The target is a LytTr DNA-binding domain protein from Prevotellaceae.

Target sequence: MENKLCFSVYGELYVVDLDRMLYFEADDHYTHVYYSSGTHFMIPFGLAKVEAALSNKGRAGDAFLRLGRKYIVNIRRVFHVNAVKQVAVLADDHGTNYTLRLPKPVLRMLMEDISGKPQITTTQS

Starting minibinder sequence: NAEAEFRLFLTMSPEEKKEFVEYRRRQYQYQKRGGGTGPVIPPQLSDFNVAAATPEERADLVEFLEPFRNQ

The predicted pose of the binder on its target:
């Protein structure tokens, strides 16, 4: 399935719909998976392996942005970014918000990648 | 299935067994920090045919269950 990502873990299988995926967070050689509706699980694969798997998913995988060493974020789920307050807010299909605390440089990278240029702005720079 | 997972564990090298045990320990610790029921159901000794196990398999079973033992 093109928009599904599967993690086979010691006889268990996790199947995630990439359209509903929120973000991945590195924890040493493990990865925390933050999935729709507050589902969180940990897999024994590092973020580099997750990134490689996403690169094989075509357009569905292209929505996932590697942010430094710690995060891969589904940019289609980003609702709000505030680099000064160091937060990014992701939203699922059910209207629940998930707030990530991220370093300012990481958030600036995210803002640049998502928009290139803002479509509507209060100021010209 | 606990029995099937244990049979997989028996096929692992000593290094792989250590990695598996550490993964389950961390996984269960995160579930407990969540303060409730999670997807990890701790295996019970009754899930296994201990009487039919060899001494080596019994030792492996102790290692396999270590992440779920109380302090």
């Amino acid at each position: 399935m093109e928009n599904k990502l599967c993690f086979s873990v010691y006889g268990e299988l996790y199947v995630v719909d990439l359209d509903r995926m929120l973000y991945f967070e590195a924890d040493d050689h493990y990865t925390h998976v933050y999935y729709s509706s507050g589902t969180h699980f940990m897999i024994p694969f590092g973020l580099a392996k997750v990134e490689a798997a996403l690169s094989n998913k075509g357009r569905a995988g292209d929505a996932f942005l590697r942010l430094g060493r710690k995060y891969i974020v589904n940019i289609r789920r980003v609702f709000h970014v505030n680099a000064v307050k160091q937060v990014a807010v992701l939203a699922d299909d059910h209207g629940t918000n998930y707030t990530l605390r991220l370093p300012k440089p990481v958030l600036r990278m995210l803002m640049e990648d998502i928009s290139g240029k803002p479509q509507i702005t209060t100021t010209q720079s | 299935n606990a029995e099937a997972e244990f049979r997989l564990f028996l096929t692992m090298s000593p290094e792989e067994k250590k990695e598996f045990v550490e993964y389950r320990r961390r996984q269960y610790q995160y579930q407990k920090r969540g303060g409730g029921t999670g997807p990890v159901i701790p295996p019970q000794l009754s899930d296994f045919n201990v009487a039919a196990a060899t001494p080596e398999e019994r030792a492996d079973l102790v290692e396999f269950l270590e992440p779920f033992r109380n302090q």

All structures and binding outcomes described here are computed predictions, and none has been measured.

Trial 1 introduces Y23L and R24I, which are predicted to destabilize the complex severely relative to the starting design, the initial reference. In that design, binder Tyr23 lies against target Val9, Tyr10, Tyr30, Met42, Ile43 and Pro44 and hydrogen bonds to the Met42 backbone, while binder Arg24 forms a salt bridge with target Glu12. The variant cannot be placed reliably, plausibly because aliphatic side chains supply neither the broad ring nor the charge.

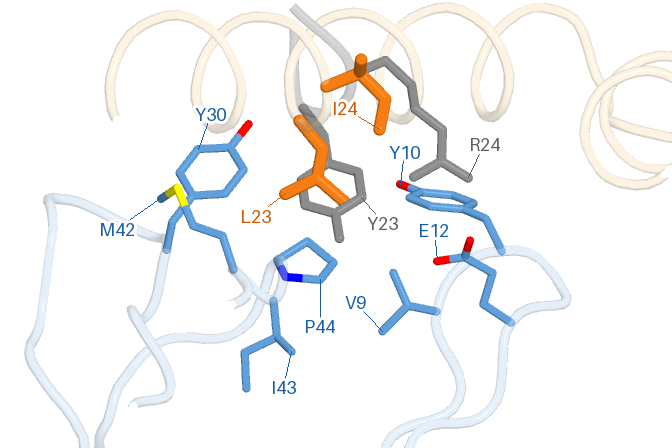
Y23L and R24I near target Tyr10, Glu12 and Met42, with old side chains in gray, new ones in orange and target residues in blue. These views use one predicted model apiece and draw its polar contacts as dashes; the discussion ignores those that don't recur across predictions.

Trial 2 pairs E5R with R24P and is expected to reduce affinity sharply. Binder Glu5, in the first helix, has no stable target contact. Proline at position 24 gives up the salt bridge to target Glu12 and may distort the second helix, although no dependable binding mode emerges to confirm this.

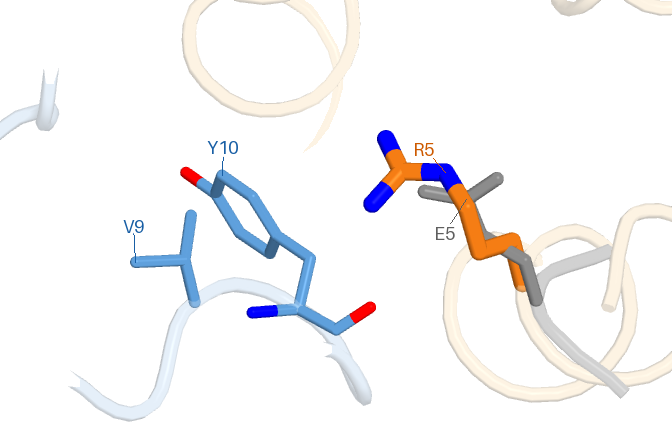
E5R near target Val9 and Tyr10, with the variant laid onto the reference pose.

In trial 3, Y23M and Y30N are predicted to destabilize the complex greatly. Binder Tyr30 hydrogen bonds to target Asp27 and rests against target His32 and Met42. Removing its ring along with that of binder Tyr23 probably strips too much packing surface from the second helix, and the variant's placement is uncertain.

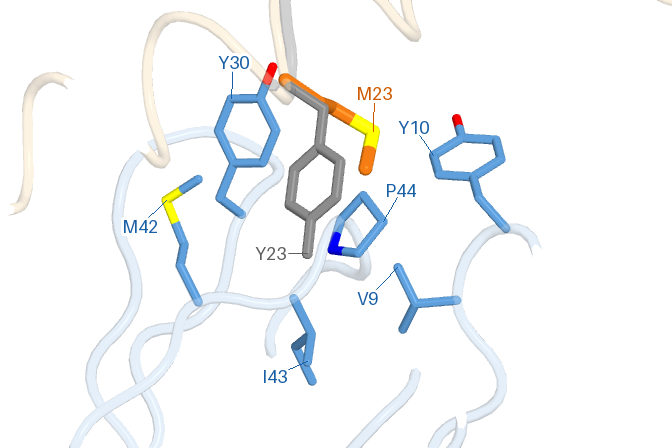
Y23M, superimposed on the reference pose, among target Val9, Tyr10, Tyr30 and Met42.

Trial 4 combines E22L and Y30S, with an expected reduction in affinity. Binder Glu22 only grazes target Tyr30, so the likelier cause lies at binder position 30, where serine is probably too short to reach target His32 and Met42. The model gives no firm arrangement for this variant.

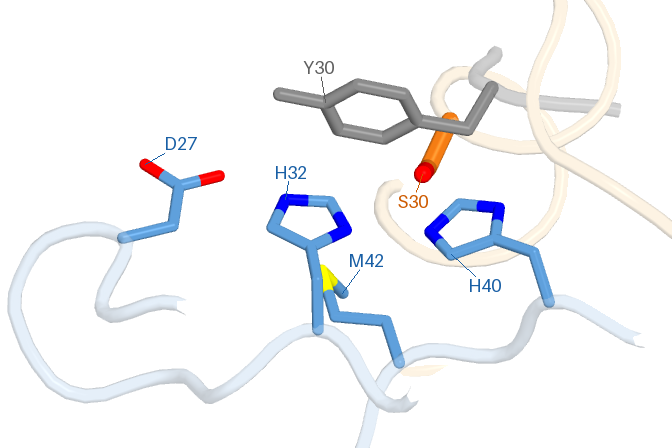
Y30S beside target Asp27, His32, His40 and Met42.

With F20L and R26A, trial 5 leaves predicted affinity about unchanged. Binder Leu20 packs against target Tyr10 as phenylalanine does. Binder Ala26 still touches target Tyr30 but lacks the arginine's salt bridge to Asp27 and its contact with Met42. New hydrogen bonds, from the binder's Tyr23 backbone to target Tyr30 and from binder Tyr30 to target His40, may compensate.

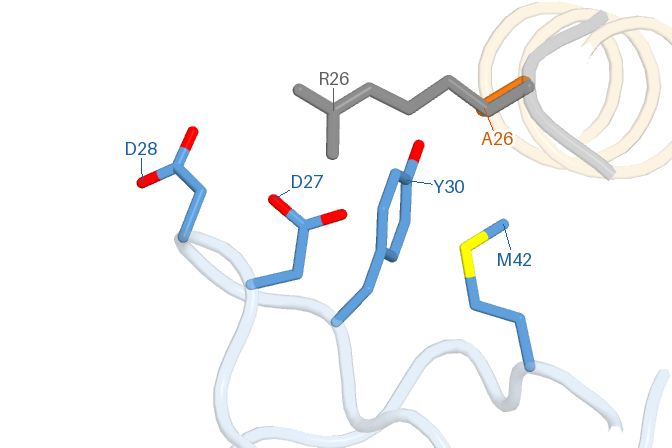
R26A facing target Asp27, Asp28, Tyr30 and Met42.

Trial 6 makes the replacements E22R and Q27R, which are predicted neither to stabilize nor to destabilize the complex. Binder Arg22 stays peripheral, whereas Arg27 gains a salt bridge to target Glu12 and a hydrogen bond to target Tyr14. The binder backbone also forms new bonds to target Tyr30 and His40. The contacts do not explain why these additions bring no benefit, and the starting design remains the reference.

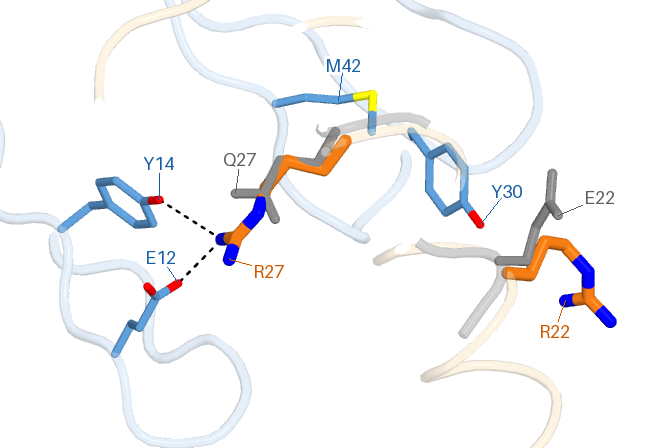
Q27R and E22R with target Glu12, Tyr14, Tyr30 and Met42.

Trial 7 introduces F20H and Y30W, together predicted to stabilize the complex. Binder His20 maintains contact with target Tyr10. Binder Trp30 gives up the hydrogen bond to target Asp27 but covers His40 and Phe41 as well as His32 and Met42, suggesting that this strand surface suits a larger ring. Thr37, in a binder loop, also bonds to the target's His40 backbone through both its own backbone and its hydroxyl. Both replacements enter the reference.

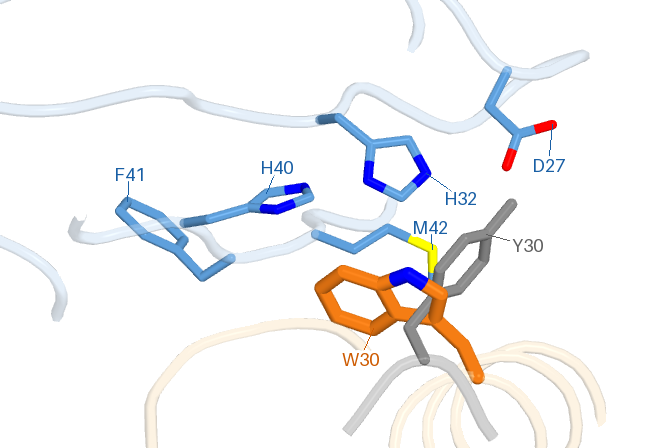
Y30W against target Asp27, His32, His40, Phe41 and Met42.

For Q27F and G36P, in trial 8, a large reduction in affinity is expected. In the reference, binder Gln27 leans on target Met42 and binder Gly36 brushes target His40. Phenylalanine might crowd the interface, or proline might restrict the loop beside binder Thr37, but the modelled complex is too uncertain to distinguish these possibilities.

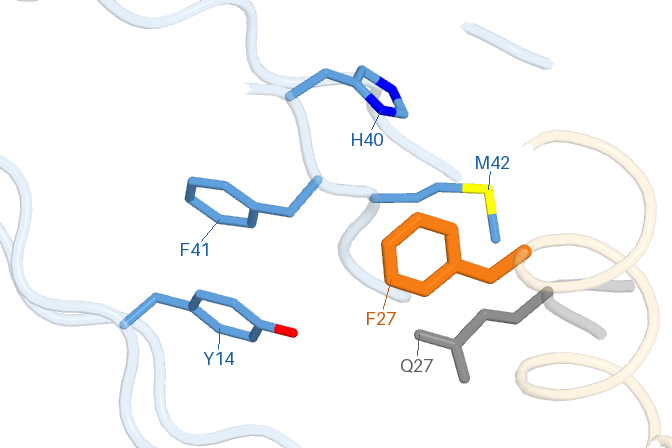
Q27F near target Tyr14, His40, Phe41 and Met42.

Trial 9, carrying E22A and W30F, is predicted to destabilize the complex. Binder position 22 remains marginal, and Phe30 reaches the same target residues as tryptophan, but the hydroxyl of binder Thr37 loses its bond to the target's His40 backbone. That loss and the smaller ring may both contribute.

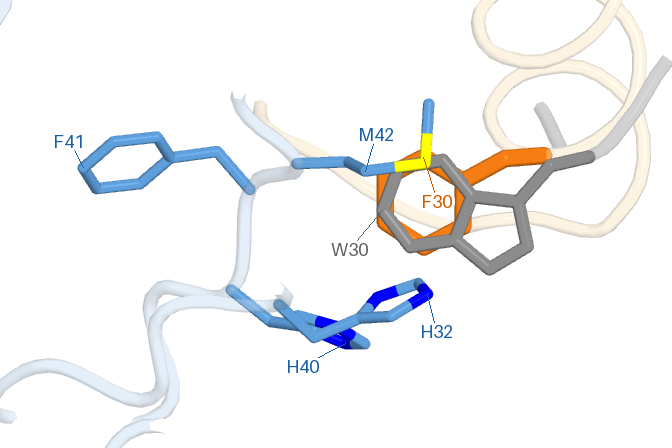
W30F against target His32, His40, Phe41 and Met42.

In trial 10, L8M and R26H have no appreciable effect on expected affinity. Binder Met8 takes over the leucine's contact with target Tyr10. Binder His26 exchanges salt bridges to target Asp27 and Asp28 for a hydrogen bond to Asp27, while still packing against target Tyr30 and Met42. As in trial 5, a full positive charge here appears dispensable. Neither replacement is retained.

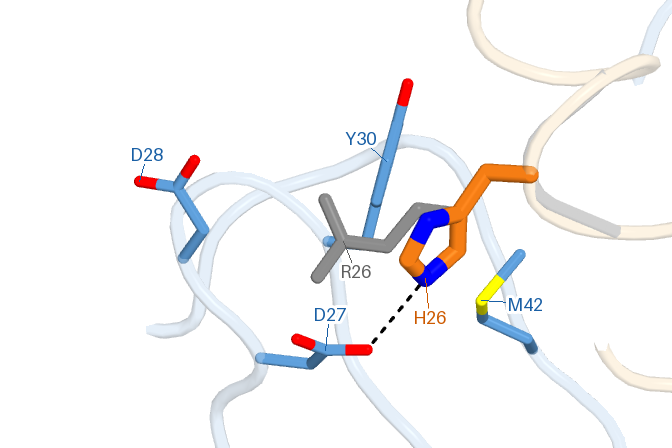
R26H facing target Asp27, Asp28, Tyr30 and Met42.

Trial 11 joins E22A to T37N and is expected to reduce affinity. Binder Asn37 still lies against target Thr39 and bonds to the backbone of Gly38 and His40, but the threonine's backbone-to-backbone bond with His40 is gone. Side-chain bonds may be a poor substitute for that pairing, although a cost from the peripheral binder Ala22 cannot be excluded.

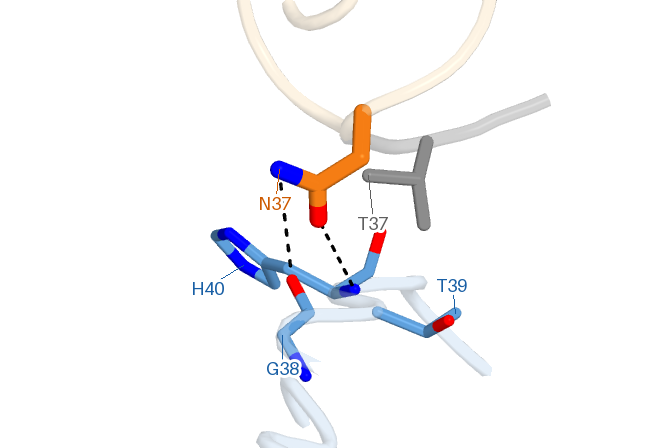
T37N alongside target Gly38, Thr39 and His40.

The replacements of trial 12, H20Y and T37G, are predicted to destabilize the complex. Binder Tyr20 stays on target Tyr10, but Gly37 only skims target Thr39 and His40, without the threonine's hydrogen bonds. Binder Trp30 also loses target Phe41 and Met42, so the loop may help to seat the indole. New contacts from binder Gln27 and Pro39 to target Tyr14 apparently do not make up the difference.

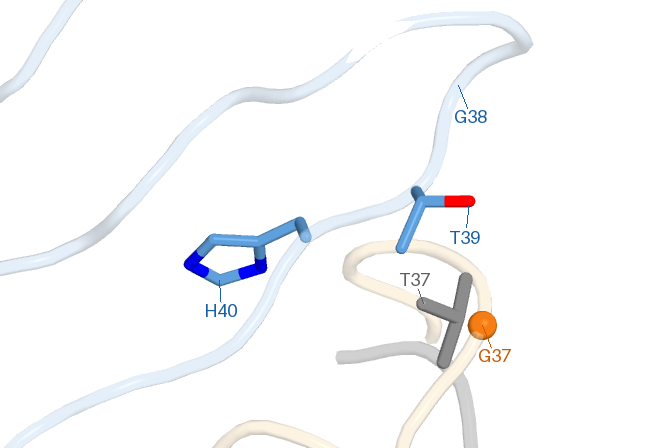
T37G alongside target Gly38, Thr39 and His40.

Trial 13 tests M12F with T37I, and expected affinity falls. Binder Phe12 preserves the methionine's contact with target Tyr10, whereas Ile37 makes no lasting contact, and binder Trp30 trades target Met42 for Tyr34. Isoleucine is branched like threonine but has no hydroxyl, which suggests that shape alone cannot hold the loop against the target strand.

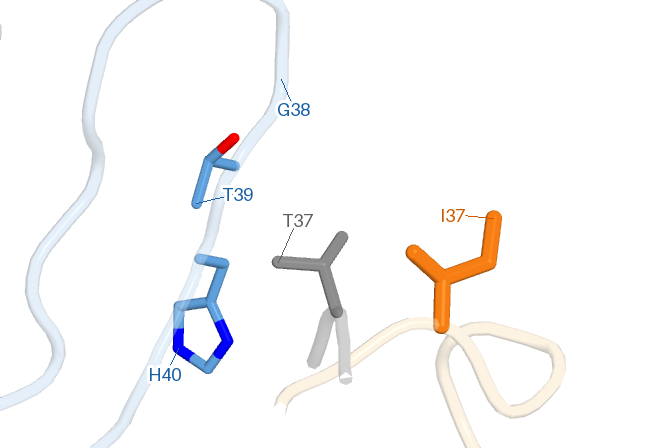
T37I near target Gly38, Thr39 and His40.

In trial 14, R26H and W30Q are predicted to destabilize the complex severely. No credible bound arrangement is found. Because R26H is tolerated in trial 10, suspicion falls on binder Gln30, whose flexible polar side chain is unlikely to reproduce the indole's coverage of target His32, His40, Phe41 and Met42.

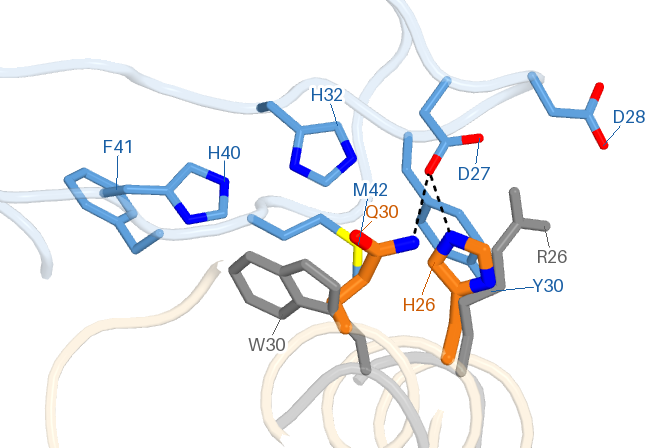
R26H and W30Q with target Asp27, Asp28, His32, His40 and Met42.

Trial 15 brings together H20I and W30L, a pair expected to reduce affinity. Binder Ile20 still meets target Tyr10, although binder Leu8 no longer does. Binder Leu30 keeps target His40, Phe41 and Met42 but misses His32, and binder Thr37 loses its bonds to His40. Leucine seems too small to span this patch.

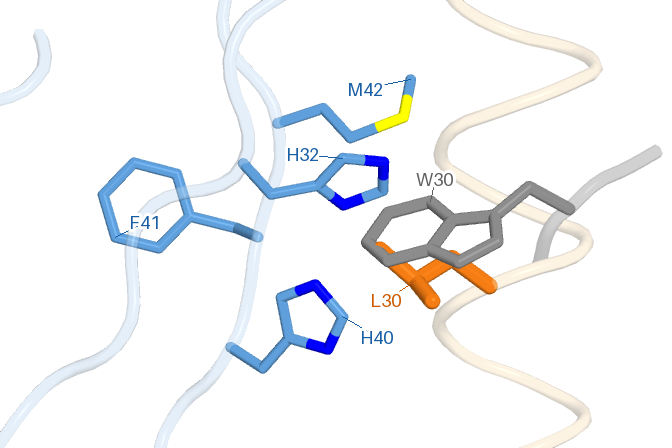
W30L beside target His32, His40, Phe41 and Met42.

With H20M and Y23W, trial 16 is expected to enhance affinity. Binder Met20 rests on target Tyr10, and Trp23 occupies the tyrosine's site without its hydrogen bond to the target's Met42 backbone. Binder Arg26 also loses contact with Met42. Greater hydrophobic burial at either replaced position could account for the gain, but the contacts do not settle which. Both replacements are carried forward.

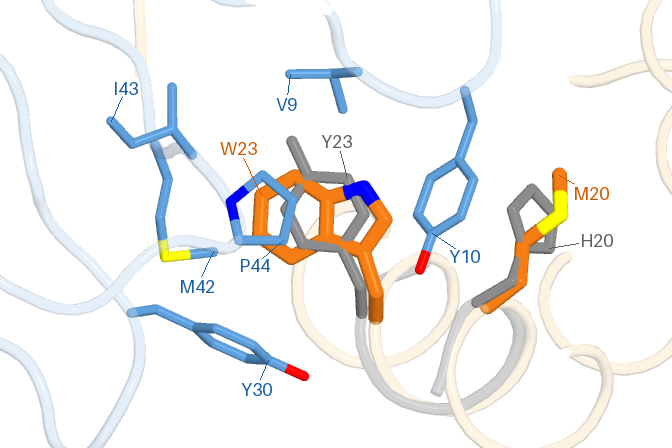
Y23W and H20M among target Val9, Tyr10, Tyr30, Met42, Ile43 and Pro44.

Trial 17 applies M20H and R26K, which are predicted to destabilize the complex. Binder Lys26 retains the salt bridge to target Asp27 and the packing against target Tyr30, while binder His20 stays on target Tyr10, now joined by binder Glu5. The contacts offer no clear cause. Given the earlier tolerance at position 26, methionine may simply suit Tyr10 better than the more polar histidine.

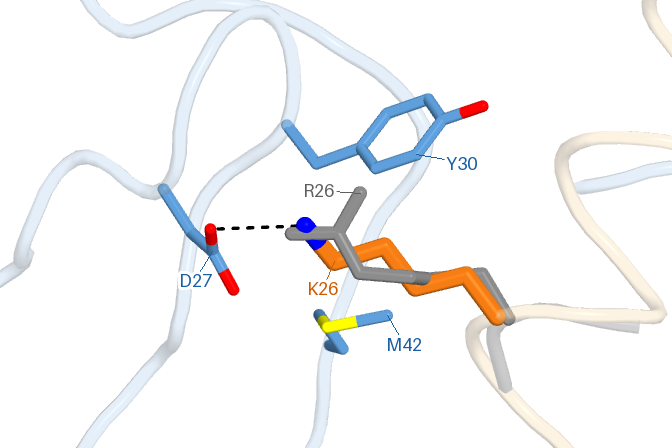
R26K facing target Asp27, Tyr30 and Met42.

In trial 18, W23Y and G38I are predicted to stabilize the complex. Binder Tyr23 recovers its hydrogen bond to the target's Met42 backbone and bonds through its own backbone to target Tyr30, and binder Arg26 touches Met42 again. Where glycine has no steady contact, binder Ile38 packs against target Tyr14, Thr39 and Phe41. The restored bonds and the wider hydrophobic surface may both help, and this variant becomes the reference.

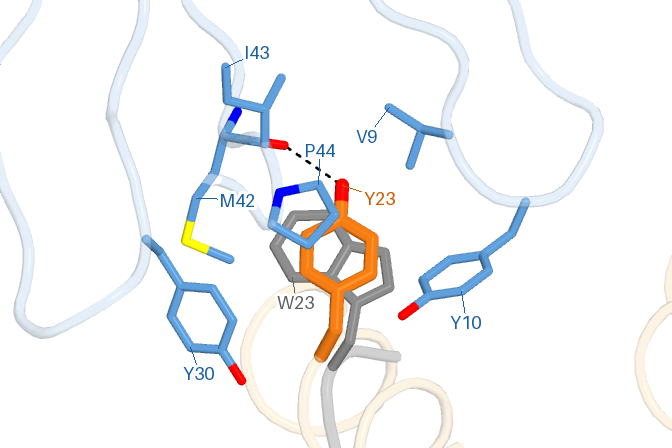
W23Y among target Val9, Tyr10, Tyr30, Met42, Ile43 and Pro44.

Trial 19 combines M20I and W30L, with a large expected reduction in affinity. Binder Leu30 fails to reach target Met42. Binder Ile20 stays on target Tyr10, but binder Leu8 and Met12 both leave it, and the Tyr23 backbone loses its bond to target Tyr30. Binder Glu5 also approaches the like-charged target Glu12. These changes suggest a shift in seating that new contacts between binder Gln27 and target Met42 cannot offset.

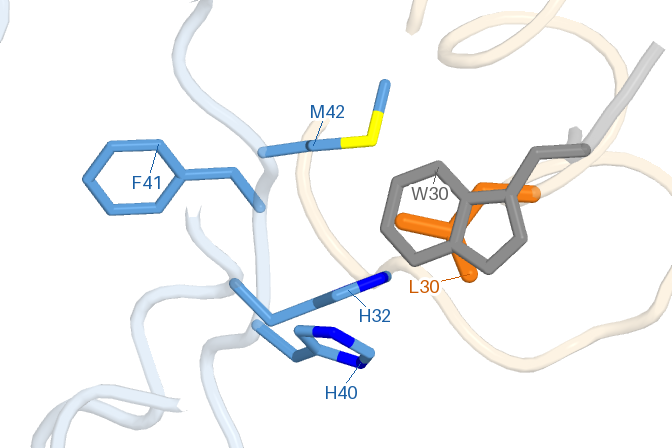
W30L near target His32, His40, Phe41 and Met42.

The best design overall is that of trial 18, which differs from the start by F20M, Y30W and G38I. Its interface is modelled with confidence, and it is predicted to form a far more stable complex than the starting design.

Final sequence: NAEAEFRLFLTMSPEEKKEMVEYRRRQYQWQKRGGGTIPVIPPQLSDFNVAAATPEERADLVEFLEPFRNQ

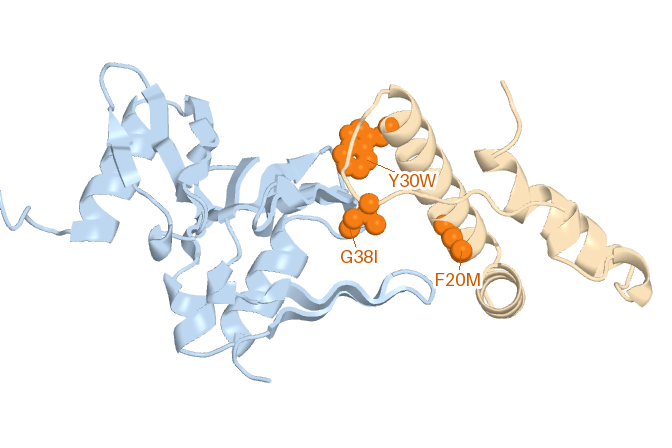
The whole final complex, with the target in pale blue, the binder in pale orange and side chains that differ from the start as orange spheres.

Against this target, the predictions favor aromatic anchors at positions 23 and 30 of the binder's second helix. Tyrosine at 23 covers the surface formed by target Val9, Tyr10, Tyr30 and Met42 through Pro44 while bonding to the Met42 backbone, and tryptophan is also accommodated. At 30, tryptophan is preferred for the patch of target His32, His40, Phe41 and Met42. In the following binder loop, the favored residues are threonine at 37, which pairs with the target's His40 backbone, and isoleucine at 38, which extends the packing to target Tyr14, Thr39 and Phe41.

Around target Tyr10, the models favor a hydrophobic cluster of binder Leu8, Met12 and Met20. Binder Arg24 complements target Glu12, and binder Arg26 complements target Asp27 and Asp28, although position 26 tolerates the loss of its charge. The predictions disfavor nonaromatic residues at either anchor, replacement of Thr37, and the variants with proline at 24 or 36. Since the replacements come in pairs, each preference for a single position remains an inference.